# Reading a two-helix binder against dephospho-CoA kinase

The target is dephospho-CoA kinase, the enzyme that completes the synthesis of coenzyme A. The chain modelled here may be one domain of it.

Target sequence: MTGSSTARPTNSGPASGPDAPQTLLVGLTGGIASGKSAVSARMAERGALVIDADVLSRYALQPGGAALAEVVEAFGESVLQPDGALDRAALGAVVFGDPKDRERLNRIVHPRVRQQARALRERAEPGSIIVEDIPLLVETGQSDRFDVVVVVRAPQKERIRRIVEDRDSTEADARARIEAQATDAQRVAAADVVLDNSGTLEELHDQVDDLMDRLLRPDRGGLAG

The site is formed mostly by target helices, with a few loops between them. It mixes greasy surface (Ala89, Leu91, Ala93, Phe96, Leu105) with many charged residues. The basic ones include Arg58, Arg88, Arg102, Arg114, Arg167 and Arg177; the acidic ones include Asp54, Asp168 and Asp173.

The binder is a 63-residue minibinder with two helices joined by a loop. Both helices touch the target.

Starting binder sequence: PSLEERIEEINFLYFFRLFVEEEEESSEDENDSEEEKKEKKKKRRELHRFMLKKLKEMLKELQ

The two are predicted to dock like this:
């Protein structure tokens, strides 16, 4: 009964050939202060290849790098901290209100991020788990790109507390940040798996470990509902 | 604009908003007076609110 006549995909290139074990592409998301970074770190410890465009962007713009030099040439030395590192808030202030400046910056940074992400994927063993860490995954409609969408959720009171305590922010500012993103209901509706960060870090890690065990099995466990 | 182009622009906003949210603001100026520290925090909060407003507008356009 195992399918035989449809088992022959053809003409695929070497990088994505049908004869190679398929990598499992996981989309990881969650609201601000949900604990998503702890989840991604634990998934990496358990063997997932984590691709985080924010991390790759920081690497591309590191001091002494060609991309940072291009940014300074385009936008001026005012976007640098005194030690020569990028002042991301200053750069944001310069480009945020002007679509042409944002496009110019994106043209410097995005190709390097794509190149680094591609290099990471090429190092992945066949059949491995690749995790893309995307905070705005649901808001930007990217769920269809992934085999599995994982959502990290924490109680709103805890998220507000973390934002206020960790960022020297007001409760009003914390609520505004939360409201700028999708609701928990919207994220859960898009999720195949929901991880609950309402307890200890060890409890969250246990959920991540259980998830990784399921993702490494041929049937990948049940679907999120 | 294509879906991919709109997503790329949103990723740009995400890059700057999340960096601001995770970096410690006080690490750069130990010499500042209390008034200077207060003024810098106010400016960073104003920028962040402006960026959140723009993010919401761009996300609304995706809908």
């Amino acid at each position: 009964m195992t399918g035989s006549s449809t088992a022959r995909p053809t003409n695929s290139g070497p990088a994505s050939g049908p004869d190679a074990p398929q990598t499992l592409l996981v989309g990881l998301t969650g609201g601000i202060a949900s604990g998503k970074s702890a989840v991604s770190a634990r998934m990496a410890e358990r063997g997932a290849l984590v691709i985080d465009a924010d991390v790759l962007s920081r690497y591309a713009l590191q001091p002494g790098g060609a991309a940072l030099a291009e940014v300074v040439e385009a936008f001026g030395e005012s976007v640098l901290q005194p030690d020569g590192a990028l002042d991301r808030a200053a750069l944001g202030a310069v480009v945020f209100g002007d679509p042409k400046d944002r496009e110019r910056l994106n043209r410097i940074v995005h190709p390097r991020v794509r190149q680094q992400a591609r290099a990471l994927r090429e190092r992945a063993e066949p059949g491995s788990i690749i995790v893309e860490d995307i905070p705005l995954l649901v808001e930007t409609g990217q769920s269809d790109r992934f085999d599995v969408v994982v959502v990290v959720r924490a109680p709103q009171k805890e998220r507000i507390r973390r934002i206020v305590e960790d960022r020297d922010s007001t409760e009003a500012d914390a609520r505004a940040r939360i409201e700028a993103q999708a609701t928990d209901a919207q994220r859960v509706a898009a999720a195949d798996v929901v991880l609950d960060n309402s307890g200890t870090l060890e409890e969250l890690h246990d959920q991540v470990d259980d998830l990784m065990d399921r993702l490494l099995r041929p049937d990948r466990g049940g679907l999120a509902g | 604009p294509s879906l991919e182009e709109r997503i790329e622009e949103i990723n740009f906003l995400y890059f700057f908003r999340l960096f601001v949210e995770e970096e410690e603001e006080s690490s750069e100026d130990e010499n500042d007076s209390e008034e200077e520290k207060k003024e810098k925090k106010k400016k960073r909060r104003e920028l962040h609110r402006f960026m959140l407003k723009k993010l919401k507008e761009m996300l609304k356009e995706l809908q």

Both the structures and the outcomes below are computed, not measured: they are what a structure prediction model expects, and real binding may differ. Each round tests one or more substitutions on the parent sequence, the best design so far.

## The far end of helix 1

Problem: Glu23 sits near the end of the binder's first helix. What happens when the substitution is Glu23 to Gln?

Solution: This round is predicted to improve binding by a large margin, and Gln23 joins the parent sequence. The old glutamate has only slight contact with the target's Arg88. The new side chain hydrogen-bonds to the backbone of Leu86, Arg88 and Ala89 and also rests against Arg88. A likely reason is that a neutral amide can both donate and accept hydrogen bonds, which suits backbone groups better than a carboxylate does.

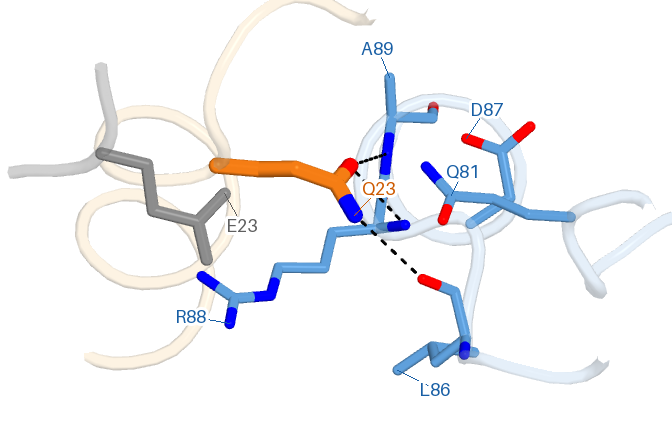
Glu23 to Gln, with the old side chain gray, the new one orange and target residues Gln81, Leu86, Asp87, Arg88 and Ala89 blue; the old binder is laid onto the new pose. Dashes in these pictures mark polar contacts in a single prediction; the discussion ignores those that don't recur across predictions.

Problem: Three substitutions on helix 1 arrive together: Asn11 to Leu, Phe19 to Asp and Glu21 to Met. Do they help as a set?

Solution: The set is expected to hurt badly, so the parent sequence stands. Leu11 gains contact with the target's Ile134 and Leu136, where Asn11 had little. Asp19 keeps Arg88 through a salt bridge but gives up the contacts Phe19 made with Arg58 and Leu61. Met21 loses the salt bridges Glu21 formed with Arg167 and Arg177. Swapping an acid for a neutral side chain beside two arginines is a plausible cost, but the round can't say which change does the harm.

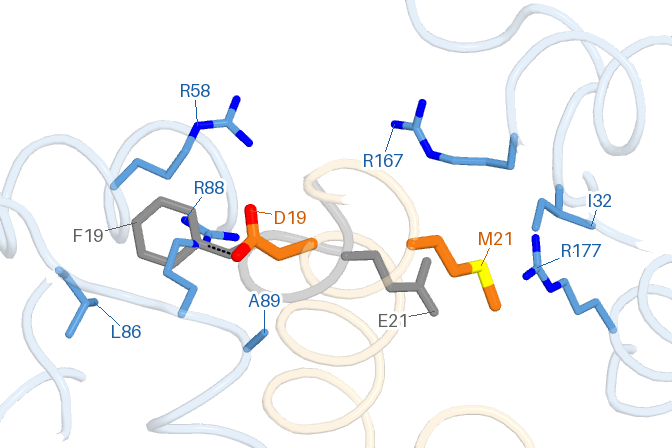
Phe19 to Asp and Glu21 to Met, with target residues Ile32, Arg58, Leu86, Arg88, Ala89, Arg167 and Arg177.

Problem: Glu25 lies at the very end of helix 1. What does Glu25 to Arg do?

Solution: It outperforms the parent in silico, a plain gain, and Arg25 is carried forward. Glu25 has no lasting contact with the target, whereas the arginine side chain hydrogen-bonds to the backbone of Asp166. The likely reason is reach: arginine is longer than glutamate and has several groups able to hydrogen-bond. Nearby, the binder's Phe15 also shifts, now touching the target's Ser57 and Arg58.

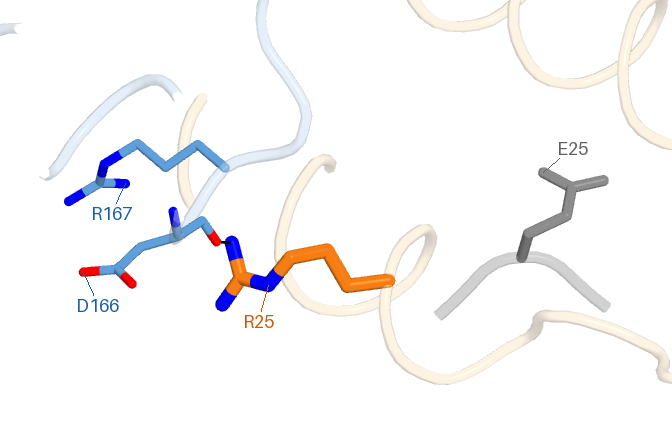
Glu25 to Arg near target residues Asp166 and Arg167, with the old binder laid onto the new pose.

## Position 19 and its neighbours

Problem: In the current parent sequence, what does Phe19 to Asp do when it is the only substitution?

Solution: It is predicted to weaken binding severely, and Phe19 stays. Phe19 packs against the target's Arg58, Leu61 and Arg88, and its backbone hydrogen-bonds to Arg88. Asp19 forms a salt bridge with Arg58 but sits near Asp54, which carries the same charge. In this setting, the lost aromatic surface and the nearby like charge may outweigh the new salt bridge.

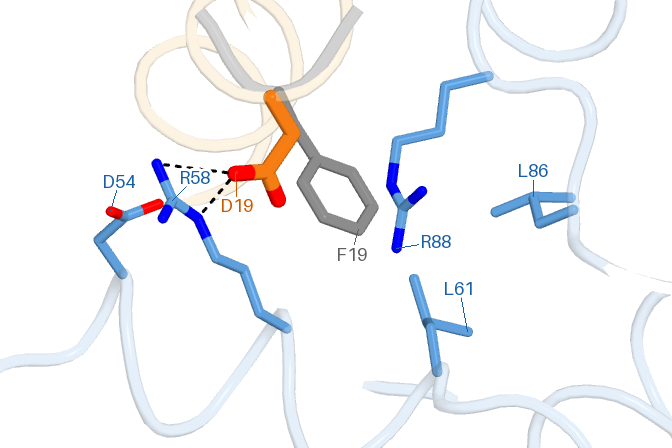
Phe19 to Asp with target residues Asp54, Arg58, Leu61, Leu86 and Arg88.

Problem: The next round spreads out, with Asn11 to Glu and Arg17 to Ser on helix 1, and Lys54 to Ala on helix 2. What is the net effect?

Solution: Predicted binding is essentially unchanged, and the parent sequence is kept. Glu11 gains a hydrogen bond to the target's Gln142. Ser17 removes a positive charge that sat close to Arg177, and Ala54 still touches Phe96 as the lysine did. Meanwhile the binder's Glu9 loses its salt bridge with Arg102 and its hydrogen bond to Asn106. Gains and losses may cancel, but three changes at once hide their separate effects.

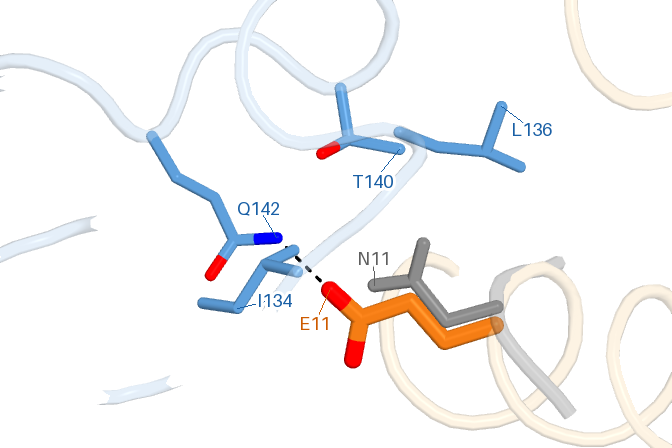
Asn11 to Glu with target residues Ile134, Leu136, Thr140 and Gln142.

Problem: Phe19 to Tyr keeps the aromatic ring and adds a hydroxyl. Does the site accept it?

Solution: The substitution is expected to reduce affinity, and phenylalanine remains. Tyr19 keeps every listed contact of Phe19, with Arg58, Leu61 and Arg88, including the backbone hydrogen bond. The visible change is next door, where Phe15 swaps Ser57 and Arg58 for Ala53 and Pro135. The contacts don't really explain the drop; the added polar group may simply fit poorly here.

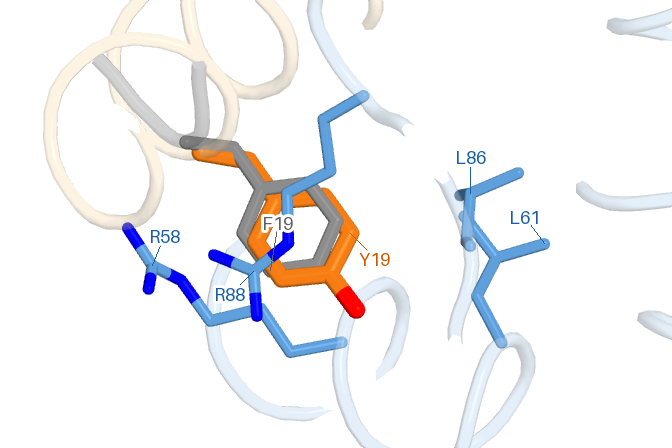
Phe19 to Tyr with target residues Arg58, Leu61, Leu86 and Arg88.

## The first half of helix 1

Problem: Glu8 to Asn, Leu13 to His and Arg17 to Asp are introduced together. Does helix 1 tolerate them?

Solution: The trio underperforms in silico, and none of it is carried forward. The binder's whole pose moves. Glu8 had a salt bridge with the target's Arg114 and contact with His110; Asn8 only grazes both. Leu13 trades its contacts with Phe96 and Arg102 for a hydrogen bond from His13 to Glu103. Asp17 gains a salt bridge with Arg102, while Glu9 loses its own. Losing the acid opposite Arg114 and the greasy contact with Phe96 are both plausible costs, which this round can't separate.

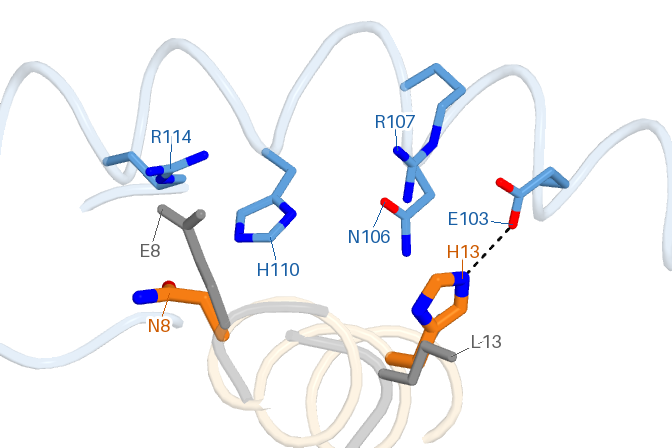
Glu8 to Asn and Leu13 to His with target residues Glu103, Asn106, Arg107, His110 and Arg114; the old binder is laid onto the new pose.

Problem: Glu22 to Asp and Arg25 to Trp fall late in helix 1, and Leu47 to Pro falls within helix 2. What becomes of the design?

Solution: Binding is predicted to be impaired drastically, and the parent sequence holds. The model no longer places the binder reliably, so there are no new contacts to read. In the parent, Glu22 bridges Arg58 and Arg88, Arg25 reaches the backbone of Asp166, and Leu47 rests on Ala89 and Ala93. Proline commonly disrupts a helix when placed inside one, which makes it a reasonable suspect, though not an isolated one.

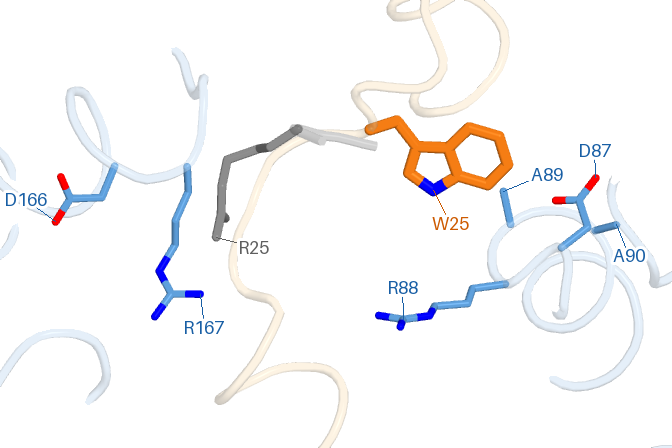
Arg25 to Trp with target residues Asp87, Arg88, Ala89, Ala90, Asp166 and Arg167; the variant is laid onto the earlier design's pose.

Problem: Leu13 faces the target from the middle of helix 1. What if Leu13 to Glu is made alone?

Solution: This single substitution is expected to hurt a great deal, and Leu13 is retained. The leucine touches the target's Phe96 and Arg102. Glu13 forms a salt bridge with Arg102 but loses Phe96, while the neighbouring Glu9 loses its contacts with Arg102 and its hydrogen bond to Asn106. The likely reason is that a charged side chain is a poor replacement for a greasy one beside Phe96, and here the new salt bridge comes as an old one disappears.

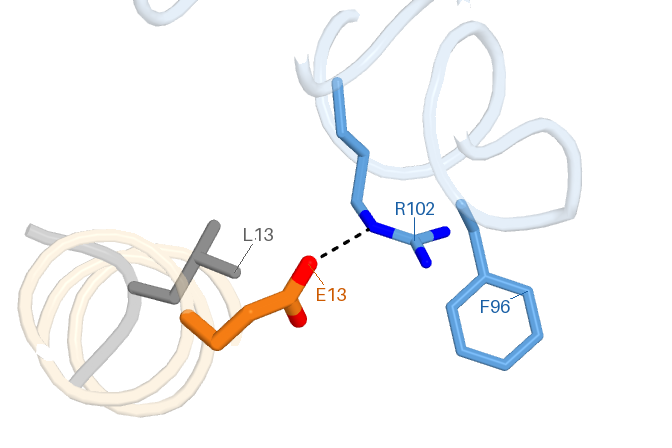
Leu13 to Glu with target residues Phe96 and Arg102.

## Helix 2 and the tail

Problem: Arg45 sits in helix 2. Does reversing its charge, Arg45 to Glu, matter?

Solution: Hardly at all: the two versions are predicted to bind about equally well, and Arg45 stays in the parent. The arginine makes only light contact with the target's Asp168, Ser169, Thr170 and Asp173, and the glutamate makes no lasting contact. With so little resting on this side chain, even a reversed charge may have little to disturb.

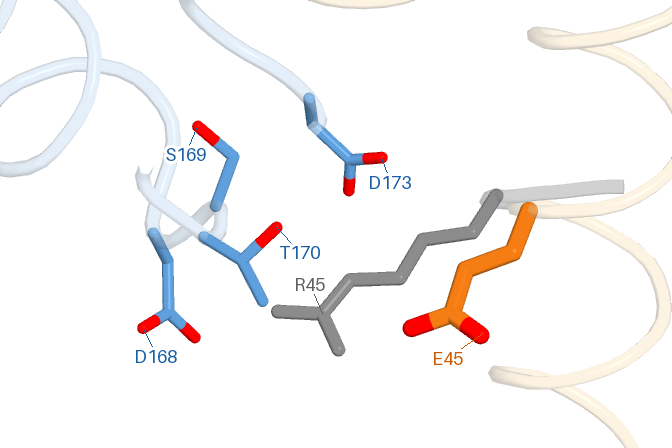
Arg45 to Glu with target residues Asp168, Ser169, Thr170 and Asp173.

Problem: Gln63 is the binder's last residue. What does Gln63 to Glu change?

Solution: Next to nothing, by prediction, and the parent sequence is unchanged. Gln63 merely brushes the target's Glu139, and Glu63 has no steady contact. The end of the chain seems to contribute little, so its charge probably counts for little too.

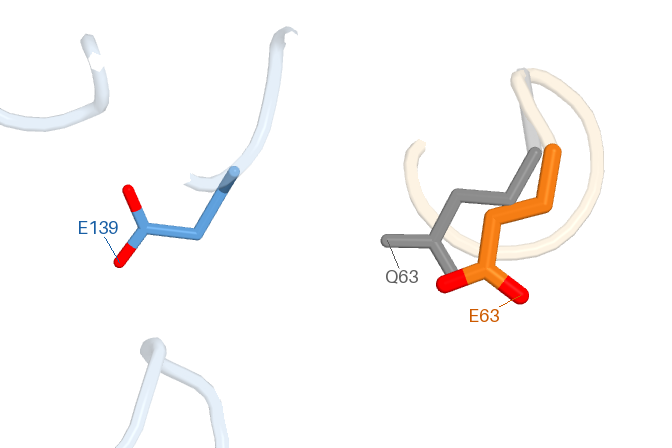
Gln63 to Glu with target residue Glu139.

## Back along both helices

Problem: Leu18 to Ile keeps the size and greasiness of the side chain and alters only its shape. Is that neutral?

Solution: No, it is predicted to weaken binding, and leucine is kept. Yet neither residue does much at the target: Leu18 lightly touches Arg167 and Arg177, Ile18 Arg58 and Arg167. Elsewhere, Glu9 loses its hydrogen bond to Asn106 while Glu8 gains one to His110. These contacts leave the drop unexplained.

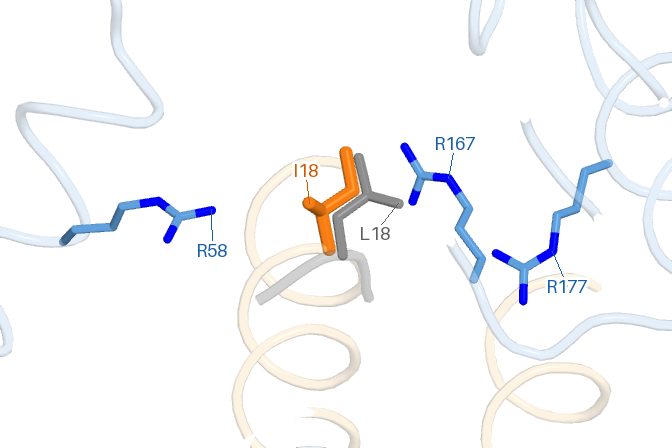
Leu18 to Ile with target residues Arg58, Arg167 and Arg177.

Problem: Arg17 to Glu on helix 1 is combined with Arg49 to Asn and Leu59 to Tyr on helix 2. How does the set fare?

Solution: It is expected to reduce affinity sharply, and the parent sequence stays. The binder again loses a dependable predicted placement. Before the change, Arg17 lies near the like-charged Arg177, Arg49 forms a salt bridge with Asp173, and Leu59 touches Glu139. Losing the Arg49 salt bridge is a plausible contributor, but nothing here separates the three.

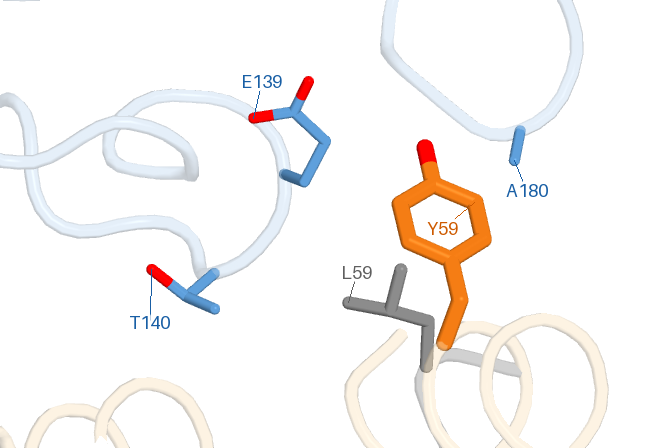
Leu59 to Tyr with target residues Glu139, Thr140 and Ala180; the variant is laid onto the earlier design's pose.

Problem: Glu8 is near the start of helix 1. What does Glu8 to His do alone?

Solution: It is predicted to impair binding, so glutamate remains. His8 looks busy, with hydrogen bonds to the target's Asn106 and His110 and contact with Val109. What it lacks is Glu8's salt bridge with Arg114, and Glu9 loses its own bond to Asn106. The likely lesson is that an acid suits a spot facing Arg114, and that more contacts needn't mean a better design.

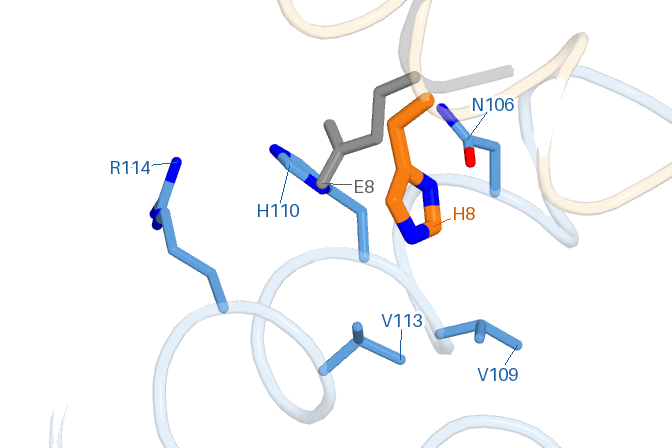
Glu8 to His with target residues Asn106, Val109, His110, Val113 and Arg114.

Problem: Arg17 sits mid-helix on helix 1. Does a greasy replacement, Arg17 to Ile, help?

Solution: The prediction barely moves, and the parent sequence keeps Arg17. The arginine's one notable feature is its closeness to the like-charged Arg177. Ile17 removes that and touches Phe96 instead, but Glu9 and Met58 both lose contact with Arg102. These small shifts may offset one another.

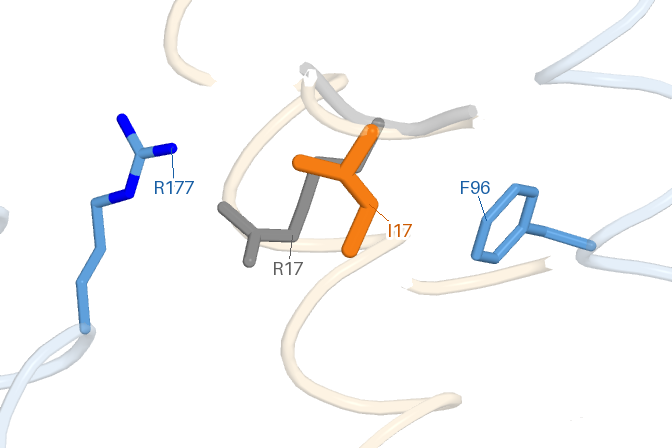
Arg17 to Ile with target residues Phe96 and Arg177.

Problem: Phe15 to Asn, Phe19 to Asp and Arg45 to Glu are now made together. What does the combination do?

Solution: It is predicted to strengthen binding, a plain improvement, and all three enter the parent sequence. Asn15 keeps contact with Asp54 but drops Ser57 and Arg58. Asp19 again pairs with Arg58 and again sits near Asp54, while Glu45 lies near the like-charged Asp173. Glu22 loses its salt bridges with Arg58 and Arg88. The contacts don't account for the gain. Against the same parent, Asp19 alone is predicted to be very harmful and Glu45 alone neutral, so the benefit may depend on Asn15 or on the combination; Asn15 alone is untested.

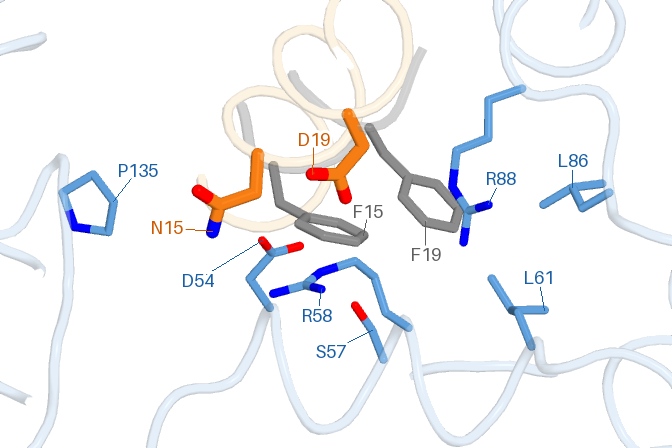
Phe15 to Asn and Phe19 to Asp with target residues Asp54, Ser57, Arg58, Leu61, Leu86, Arg88 and Pro135.

Problem: In this new parent sequence, what does Arg17 to Ser do?

Solution: It leaves predicted binding about where it was, and Arg17 stays. Ser17 removes the positive charge near Arg177 but only skims Phe96. Tyr14 loses contact with Gln181, and Leu59 with Glu139. Relief of like charge seems to be worth little here.

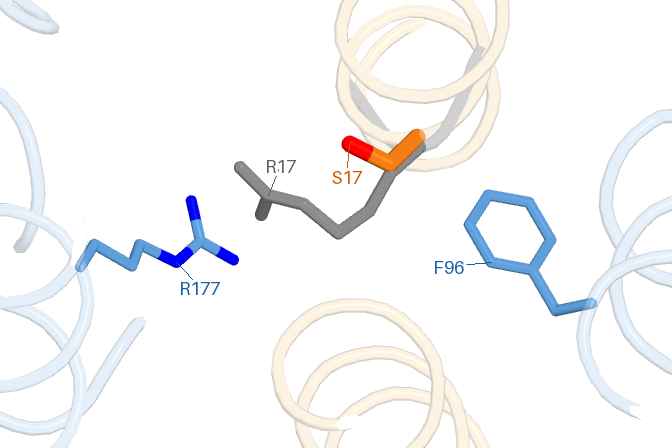
Arg17 to Ser with target residues Phe96 and Arg177.

Problem: Glu9 to Thr on helix 1, Asp29 to Glu in the loop and His48 to Asp on helix 2 come as a group. Do they shift the balance?

Solution: The group performs on a par with the parent in silico, and the parent is retained. Thr9 keeps contact with Arg102 and the hydrogen bond to Asn106 but loses the salt bridge with Arg102. Asp48 replaces His48's hydrogen bond to Arg177 with a salt bridge. Position 29 has no steady contact either way. One salt bridge lost and another gained may balance out, though the round can't prove it.

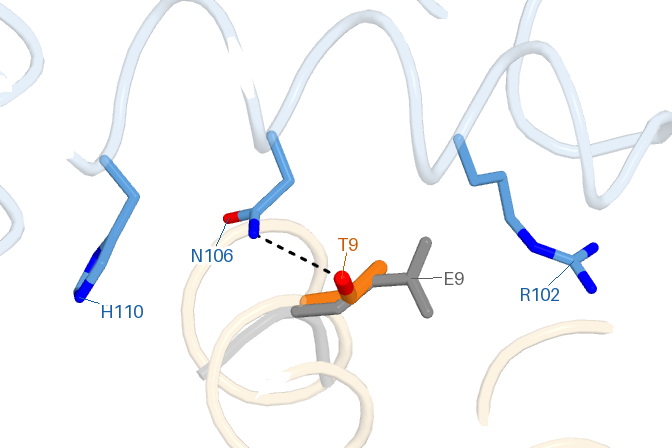
Glu9 to Thr with target residues Arg102, Asn106 and His110.

## The best design and what this site wants

The best design carries Asn15, Asp19, Gln23, Arg25 and Glu45, and is predicted to bind far better than the starting binder.

Final binder sequence: PSLEERIEEINFLYNFRLDVEEQERSSEDENDSEEEKKEKKKKREELHRFMLKKLKEMLKELQ

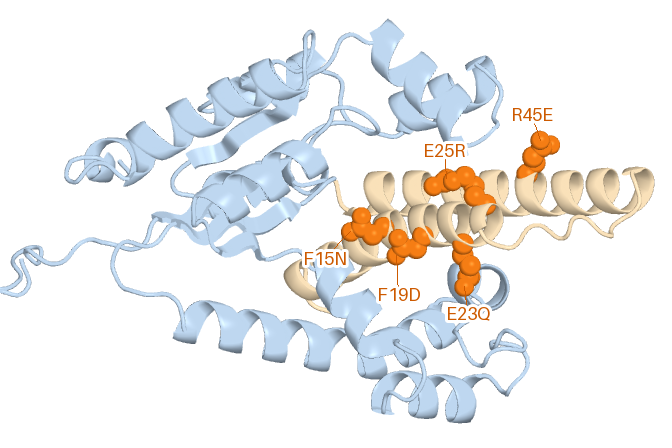
The whole final complex, with the target pale blue, the binder pale orange and the side chains that differ from the start shown as orange spheres.

The predictions favor side chains at the end of helix 1 that can hydrogen-bond to the target's backbone: glutamine at 23, reaching Leu86 and Arg88, and arginine at 25, reaching Asp166. Both gains come from single substitutions, so they are the clearest lessons.

Further back on helix 1, position 13 favors a greasy side chain against Phe96, and glutamate there is best avoided. Position 8 favors an acid facing Arg114; histidine does worse despite its extra contacts. Position 18 favors leucine over isoleucine, for reasons the contacts don't show.

Position 19 depends on its surroundings. With Phe15 present, phenylalanine is favored over tyrosine or aspartate; aspartate appears in the best design only alongside Asn15 and Glu45. These three are best treated as a set.

On helix 2, Leu47 against Ala89 and Ala93, and Phe50 and Met51 against Phe96, form a greasy face that looks worth keeping, though Phe50 and Met51 are never varied. Proline at 47 is a risk, judged only from a group of changes. Positions 17, 45 and 63 look permissive, since single substitutions there change little, but acids at 17 appear only in groups that do worse.

Overall, the predictions favor greasy side chains near Phe96, acids near the target's arginines where they don't displace that packing, and hydrogen-bonding side chains where target backbone is within reach.